A nanobody against the Labrys HicB family antitoxin

The target is a type II toxin-antitoxin system HicB family antitoxin from Labrys.

Target sequence: MTHYVALIAGQNGAYDVVFPDCPGCVAHGRTIDEAHRRASAELSRWLRDQDASHIIRPVARSQATLLANLDFADAVADGALMMSVGAGAMQDPAAHQPSMR

Starting nanobody, numbered sequentially along the chain: QVQLQESGGGLVQPGGSLRLSCAASGFIDSIAAMRWYRQAPGEEREFVAFIYSYSDSTNYADSVKGRFTISRDNGKNTLYLQMNSLKPEDTAVYFCVAIDDFGKESWGQGTQVTVSS

Computed backbone of the complex, before any changes:
């Protein structure tokens, strides 16, 4: 299972997720739990698109590495949550794939 | 820092149409995504529509699918929401929201849409 650090930002009812190492991989939700689940699904889709285009997956930076960057540290100081997000649980045993066709 | 300005709200009869605009300015090169939210009086904010920055793929709330269209003018950094077949339950303040590559959110002040006979 591949994990990338995500930033979850927002207020009650409106949360956005970005992945610093996965440009264009974004998600949204009405709660942090919903945003996290949708981010995991979107990350899985994003990585499949990278693989299908024969693009090497980006290196996943750690939380500590990202927080050494003042822009990310500033976002967290303003209330963003930083958390590790997996690209769907156990990709190899999926009986069905979310967002298939 | 990103600044957002919505426009295009107003009063319209049921079945009518409106087009909302959201102009982004400031440090816009780092915008990762933009979207529309709405909030009716006494209710929580509700997701309306989302557009991905890199693919222009879209996503809509079930309540607006087939009636609303989100689009973006990349050259002008303007987000649009075309709202057709408006219903009284679409009455709300509509907010444009941007998130940057660093996880920082910016919200507009909102534009009022009122659908009433």
């Amino acid at each position: 299972m591949t994990h990338y650090v995500a930033l979850i930002a927002g207020q009650n009812g409106a949360y956005d997720v970005v992945f610093p190492d996965c440009p264009g991989c974004v998600a949204h939700g009405r709660t942090i739990d919903e945003a996290h689940r949708r981010a995991s699904a979107e990350l899985s889709r994003w990585l499949r698109d990278q693989d299908a285009s024969h693009i090497i997956r980006p290196v996943a930076r750690s939380q500590a590495t990202l927080l050494a960057n003042l822009d990310f540290a500033d976002a967290v100081a303003d209330g963003a949550l930083m958390m590790s997000v997996g690209a769907g649980a156990m990709q190899d045993p999926a009986a069905h794939q979310p967002s298939m066709r | 820092q990103v600044q957002l300005q919505e426009s295009g709200g107003g009063l319209v009869q049921p079945g009518g149409s409106l087009r909302l605009s959201c102009a982004a300015s400031g440090f816009i090169d780092s915008i990762a995504a933009m979207r529309w939210y709405r909030q009716a009086p006494g209710e929580e904010r509700e997701f309306v529509a989302f557009i991905y920055s890199y693919s222009d793929s879209t996503n809509y709330a079930d309540s607006v699918k087939g009636r609303f269209t989100i689009s973006r003018d990349n050259g002008k950094n303007t987000l649009y929401l075309q709202m057709n077949s408006l219903k009284p339950e679409d009455t709300a303040v509509y907010f444009c929201v941007a998130i940057d590559d660093f996880g920082k959110e910016s919200w507009g002040q909102g534009t009022q849409v009122t659908v009433s006979s």

No experiment stands behind the structures or binding outcomes described here; all are predictions.

The first step is Y52A in CDR2, and predicted binding is about as strong as in the starting design, which remains the incumbent. Y52 rests on target V26 and hydrogen-bonds to target E42, whereas alanine only grazes V26. A new salt bridge between binder D62 and target R30 may offset the loss.

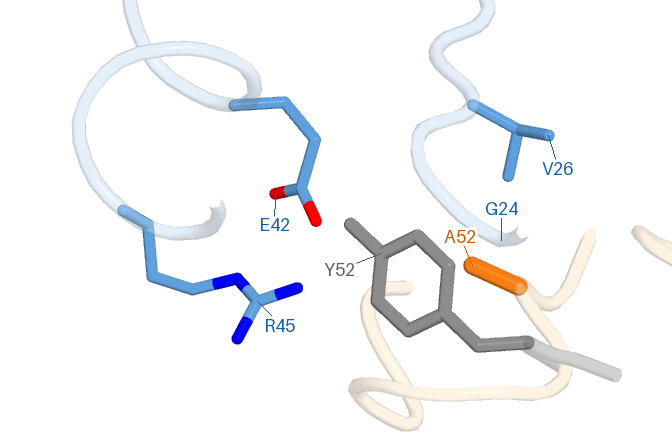
Y52A beside target V26 and E42, with the old side chain in gray, the new one in orange and target residues in blue. Each close-up shows one of several predicted models, with close polar atoms joined by dashes; the text counts only contacts that most of the models share.

I99T, in CDR3, is predicted to enhance affinity. Isoleucine lies against target D16 and V18, and threonine trades that packing for a hydrogen bond to D16. A hydroxyl probably suits this carboxylate better than a hydrocarbon does, even though binder F50 loses contact with target V26. I99T is carried forward.

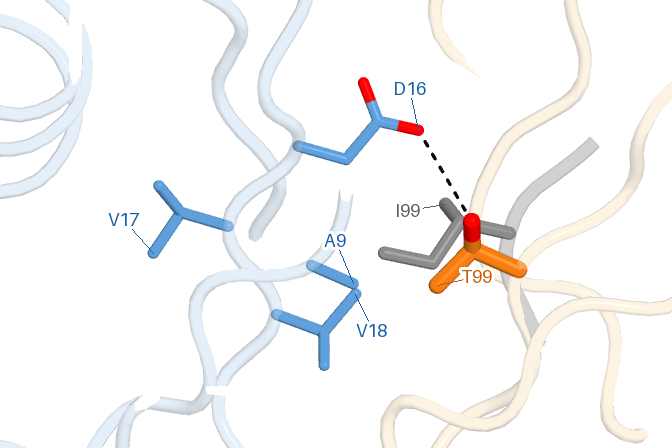
I99T with target A9, D16 and V18.

With F102W in CDR3, the variant is expected to bind more weakly than the incumbent. Phenylalanine sits against D71 and F72 on a target helix. The tryptophan variant cannot be placed reliably, so there are no new contacts to explain the loss. F102 stays.

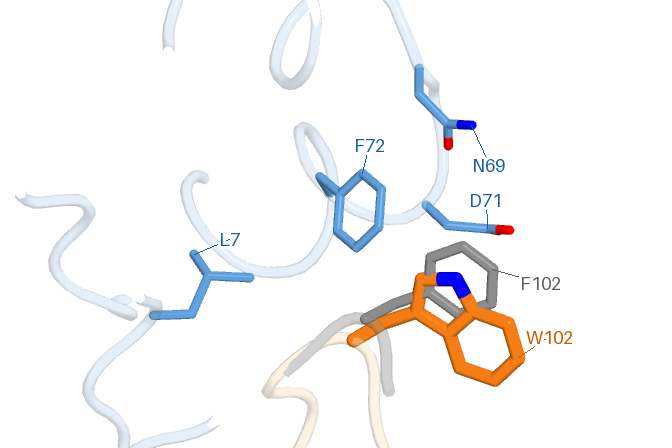
F102W near target N69, D71 and F72.

Y54S, in CDR2, seems neutral for predicted binding. Tyrosine and serine each just brush target G24, suggesting that the ring contributes little in this design. The incumbent keeps Y54.

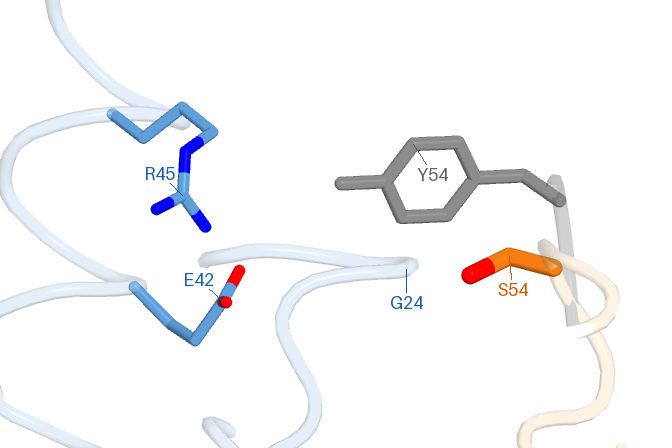
Y54S alongside target G24, E42 and R45.

Y52A, now on the I99T background, is predicted to come out far ahead of the incumbent. Here Y52 contacts target V26 without bonding to E42, and alanine preserves that contact. Elsewhere, binder R35 gains a hydrogen bond to the backbone of target A14 and binder W107 meets target Q11, while binder K104 stops packing against target D71. Removing a ring that has lost its polar partner may let the nanobody settle better against the target's strands. The substitution is kept, and shows that a neutral result can change with the background.

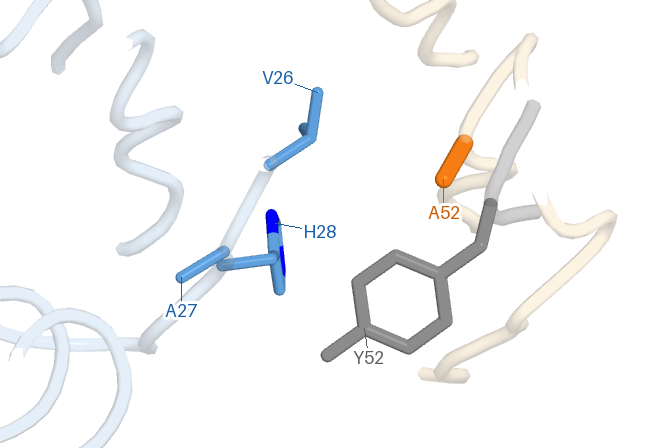
Y52A with target V26, A27 and H28.

In modelled binding, F102W on this new incumbent is a large setback. Tryptophan keeps target F72, leaves D71 and reaches target P20, R61, L66 and N69. Binder A33 and Y54 also gain packing, but binder R35 and Y37 lose their hydrogen bonds to the target backbone around Q11 and A14, and binder D100 approaches the like-charged target D71. The larger ring appears to shift the nanobody, adding contact at the expense of well-aligned polar bonds. It is dropped.

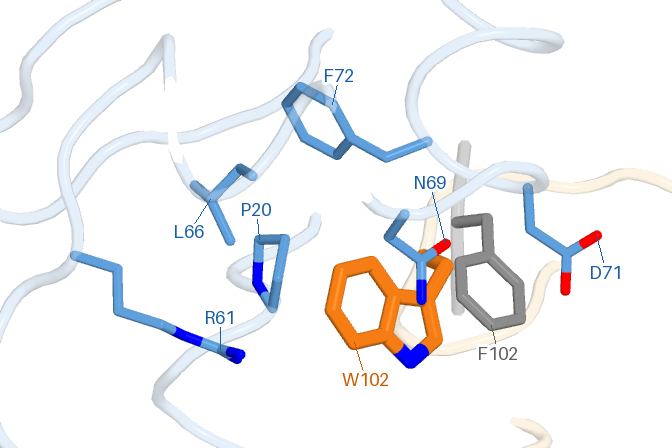
F102W among target P20, R61, L66, N69, D71 and F72.

In the T99N variant, predicted binding is much weaker than in the incumbent. Threonine both touches and hydrogen-bonds to target D16, while asparagine yields no trustworthy bound structure. Polarity alone seems insufficient, and threonine's compact, beta-branched shape may matter too. T99 stays.

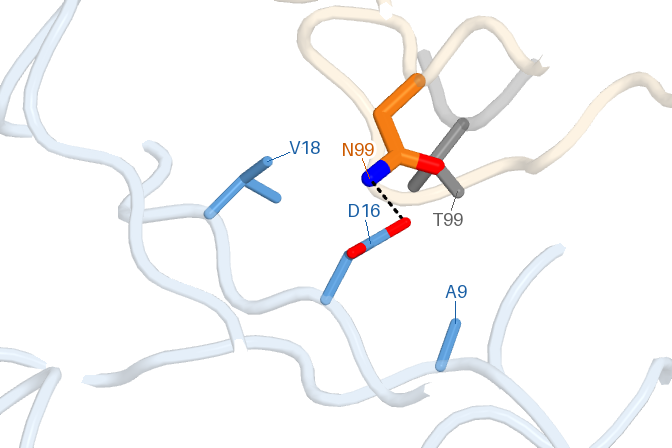
T99N facing target A9, D16 and V18.

F50A, in CDR2, is computed to reduce affinity. Phenylalanine spans target D16 and H28, but alanine reaches only H28. Binder A52 also loses target V26, although binder K104 regains its packing with target D71. Truncation probably leaves a gap beside D16 and offers it nothing in return. The incumbent is unchanged.

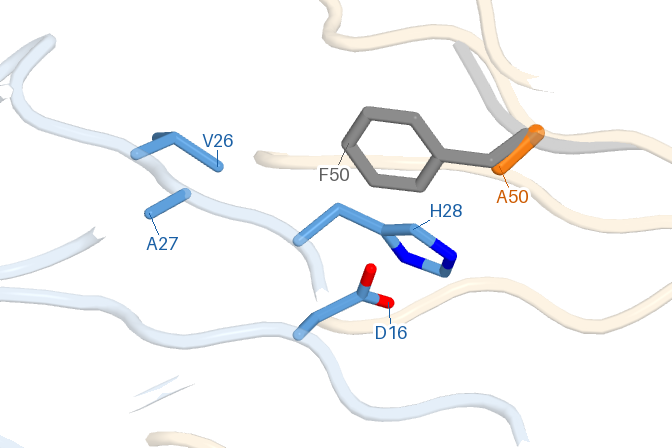
F50A with target D16, V26 and H28.

With F50N, the variant is predicted to bind much more tightly than the incumbent. Asparagine retains the packing against target H28 and hydrogen-bonds to both D16 and H28, which phenylalanine only touches. Satisfying these polar side chains apparently outweighs the packing lost between binder R35 and target D16, and between binder A52 and target V26. F50N joins Y52A and I99T.

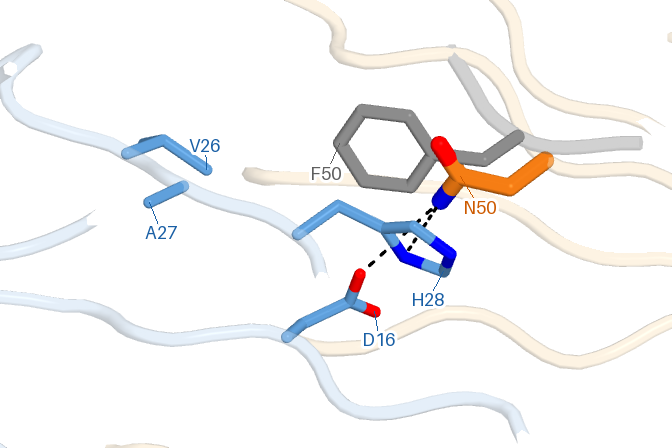
F50N beside target D16, V26 and H28.

D101Y, in CDR3, seems to hurt predicted binding badly. Aspartate only skims target V18 and F72. Tyrosine instead lies against target P23, and binder Y54 loses its contact with target V26. The added bulk may displace the loops, so a light contact need not mean spare room. D101 is retained.

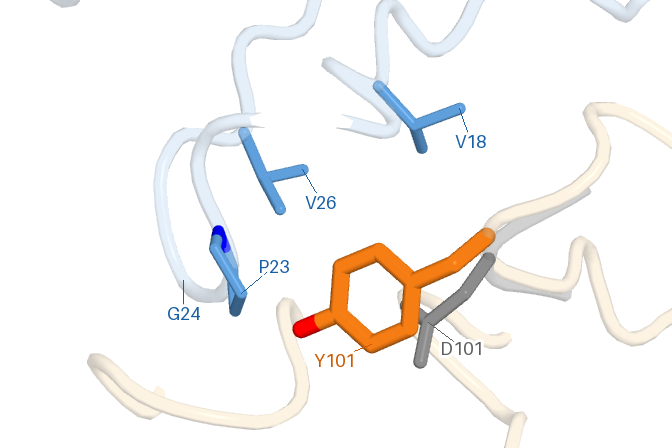
D101Y near target V18, P23 and V26.

G103S, also in CDR3, is expected to fall behind the incumbent. Glycine lightly touches target L7, A9, V18, A75 and A80, while serine presses against L7. This nonpolar patch probably offers little room and no good partner for a hydroxyl, and the loop may also need glycine's backbone freedom. G103 stays.

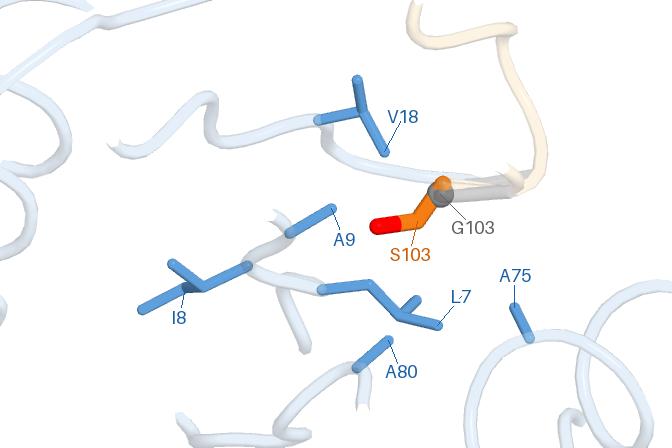
G103S among target L7, A9, V18, A75 and A80.

For predicted binding, T99L is a large loss relative to the incumbent. It removes the hydroxyl that bonds to target D16, and the resulting complex is too uncertain to read contacts from. Taken with isoleucine and asparagine, leucine suggests that this position favors small size and hydrogen bonding together. T99 is kept.

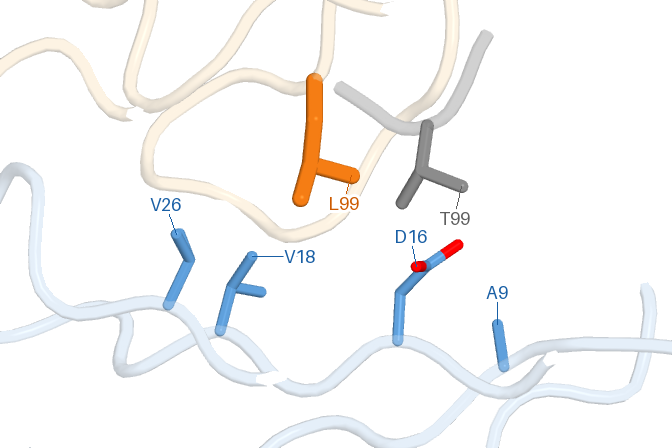
T99L with target A9, D16, V18 and V26.

In the E105N variant, modelled binding is far weaker than in the incumbent. This CDR3 glutamate rests against target A9 and forms no salt bridge with the target. The variant has no dependable bound arrangement, and the A9 contact alone does not explain so large a loss. E105 stays.

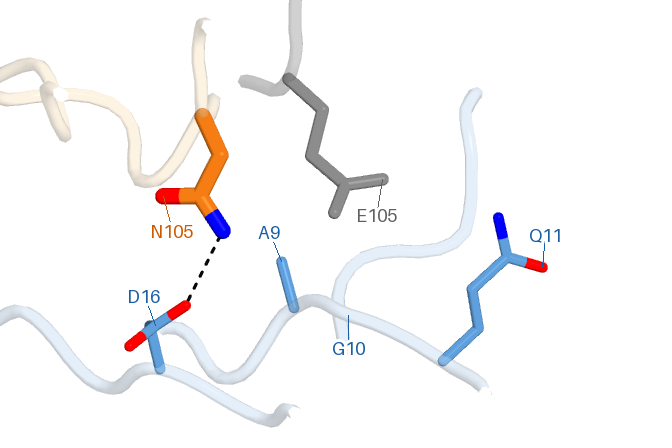
E105N near target A9, G10, Q11 and D16.

N50R is predicted to be roughly affinity-neutral. Arginine still leans on target H28 and replaces asparagine's hydrogen bonds with a salt bridge to target D16. Meanwhile, binder T99 loses both its bond and its packing with D16. The two binder residues may compete for the same carboxylate, cancelling any gain. The incumbent keeps N50.

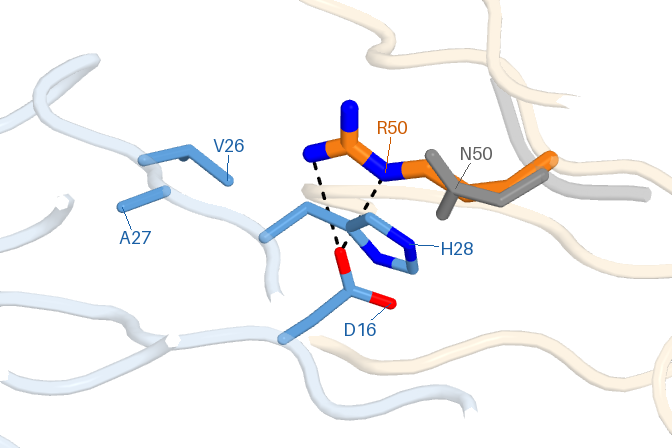
N50R alongside target D16, V26 and H28.

Y54F seems to hurt computed binding. Both rings lie against target G24 and V26, so the contacts do not reveal why removing the hydroxyl matters. Y54 is retained.

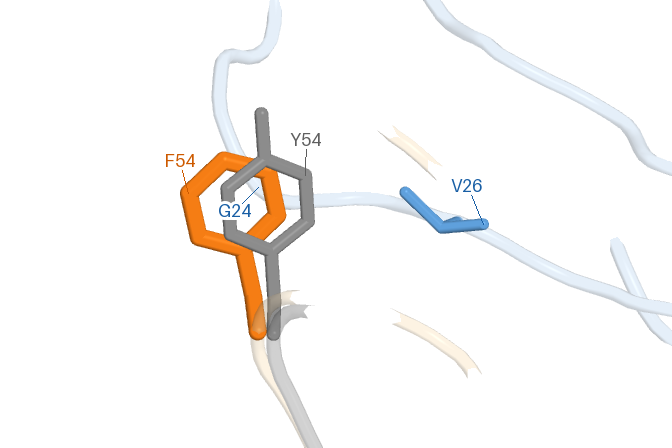
Y54F with target G24 and V26.

N50Y is predicted to land far behind the incumbent. Tyrosine covers target D16 and H28, much as phenylalanine does, but makes neither of asparagine's hydrogen bonds. Its hydroxyl, at the end of a rigid ring, is probably badly placed to replace them. N50 stays.

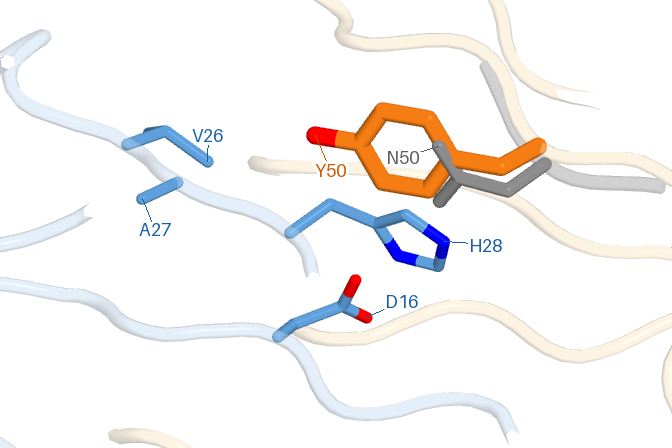
N50Y facing target D16, V26 and H28.

The best design overall is F50N/Y52A/I99T. It is predicted to bind far better than the starting nanobody, and its interface is modelled with confidence.

Final sequence: QVQLQESGGGLVQPGGSLRLSCAASGFIDSIAAMRWYRQAPGEEREFVANIASYSDSTNYADSVKGRFTISRDNGKNTLYLQMNSLKPEDTAVYFCVATDDFGKESWGQGTQVTVSS

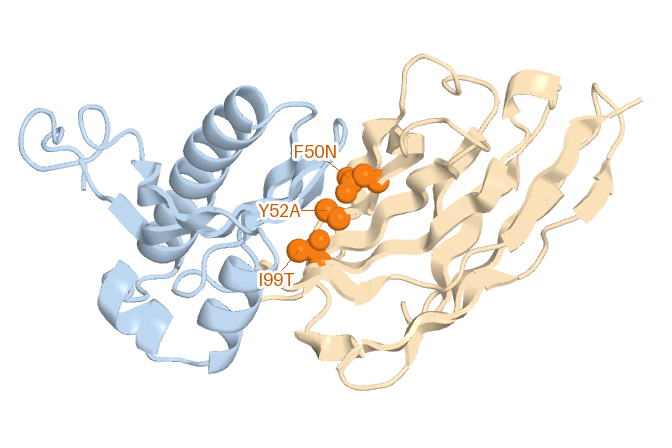
The whole final complex, with the target in pale blue, the binder in pale orange and the side chains of F50N/Y52A/I99T as orange spheres.

The predictions favor a binder that gives the target's strand residues D16 and H28 well-placed polar partners. Binder N50 hydrogen-bonds to both, while binder T99 adds a hydrogen bond and binder R35 a salt bridge to D16. At position 50, arginine does about as well as asparagine, whereas aromatic rings and alanine do worse. At position 99, threonine beats isoleucine, leucine and asparagine. Once T99 is present, alanine is preferred to tyrosine at position 52.

Around this center, the modelled framework carries much of the interface. Binder Y37 bonds to the backbone of target Q11 and A14, and binder R45 and W107 also engage Q11. Binder F47 covers target G13, A14 and H28, and binder D62 pairs with target R30. In the loops, binder N59 bonds to target R38 and binder K104 pairs with target D71. None of these positions is varied here, so the case for them rests on contacts alone.

Elsewhere, the predictions favor keeping binder F102 against target D71 and F72, G103 beside the nonpolar patch, and E105 against target A9. Binder position 54 prefers tyrosine to phenylalanine, although serine is tolerated in an earlier background. The changes to avoid are added bulk at binder positions 101 to 103 and substitutions that give up the polar bonds to target D16 and H28 for packing alone.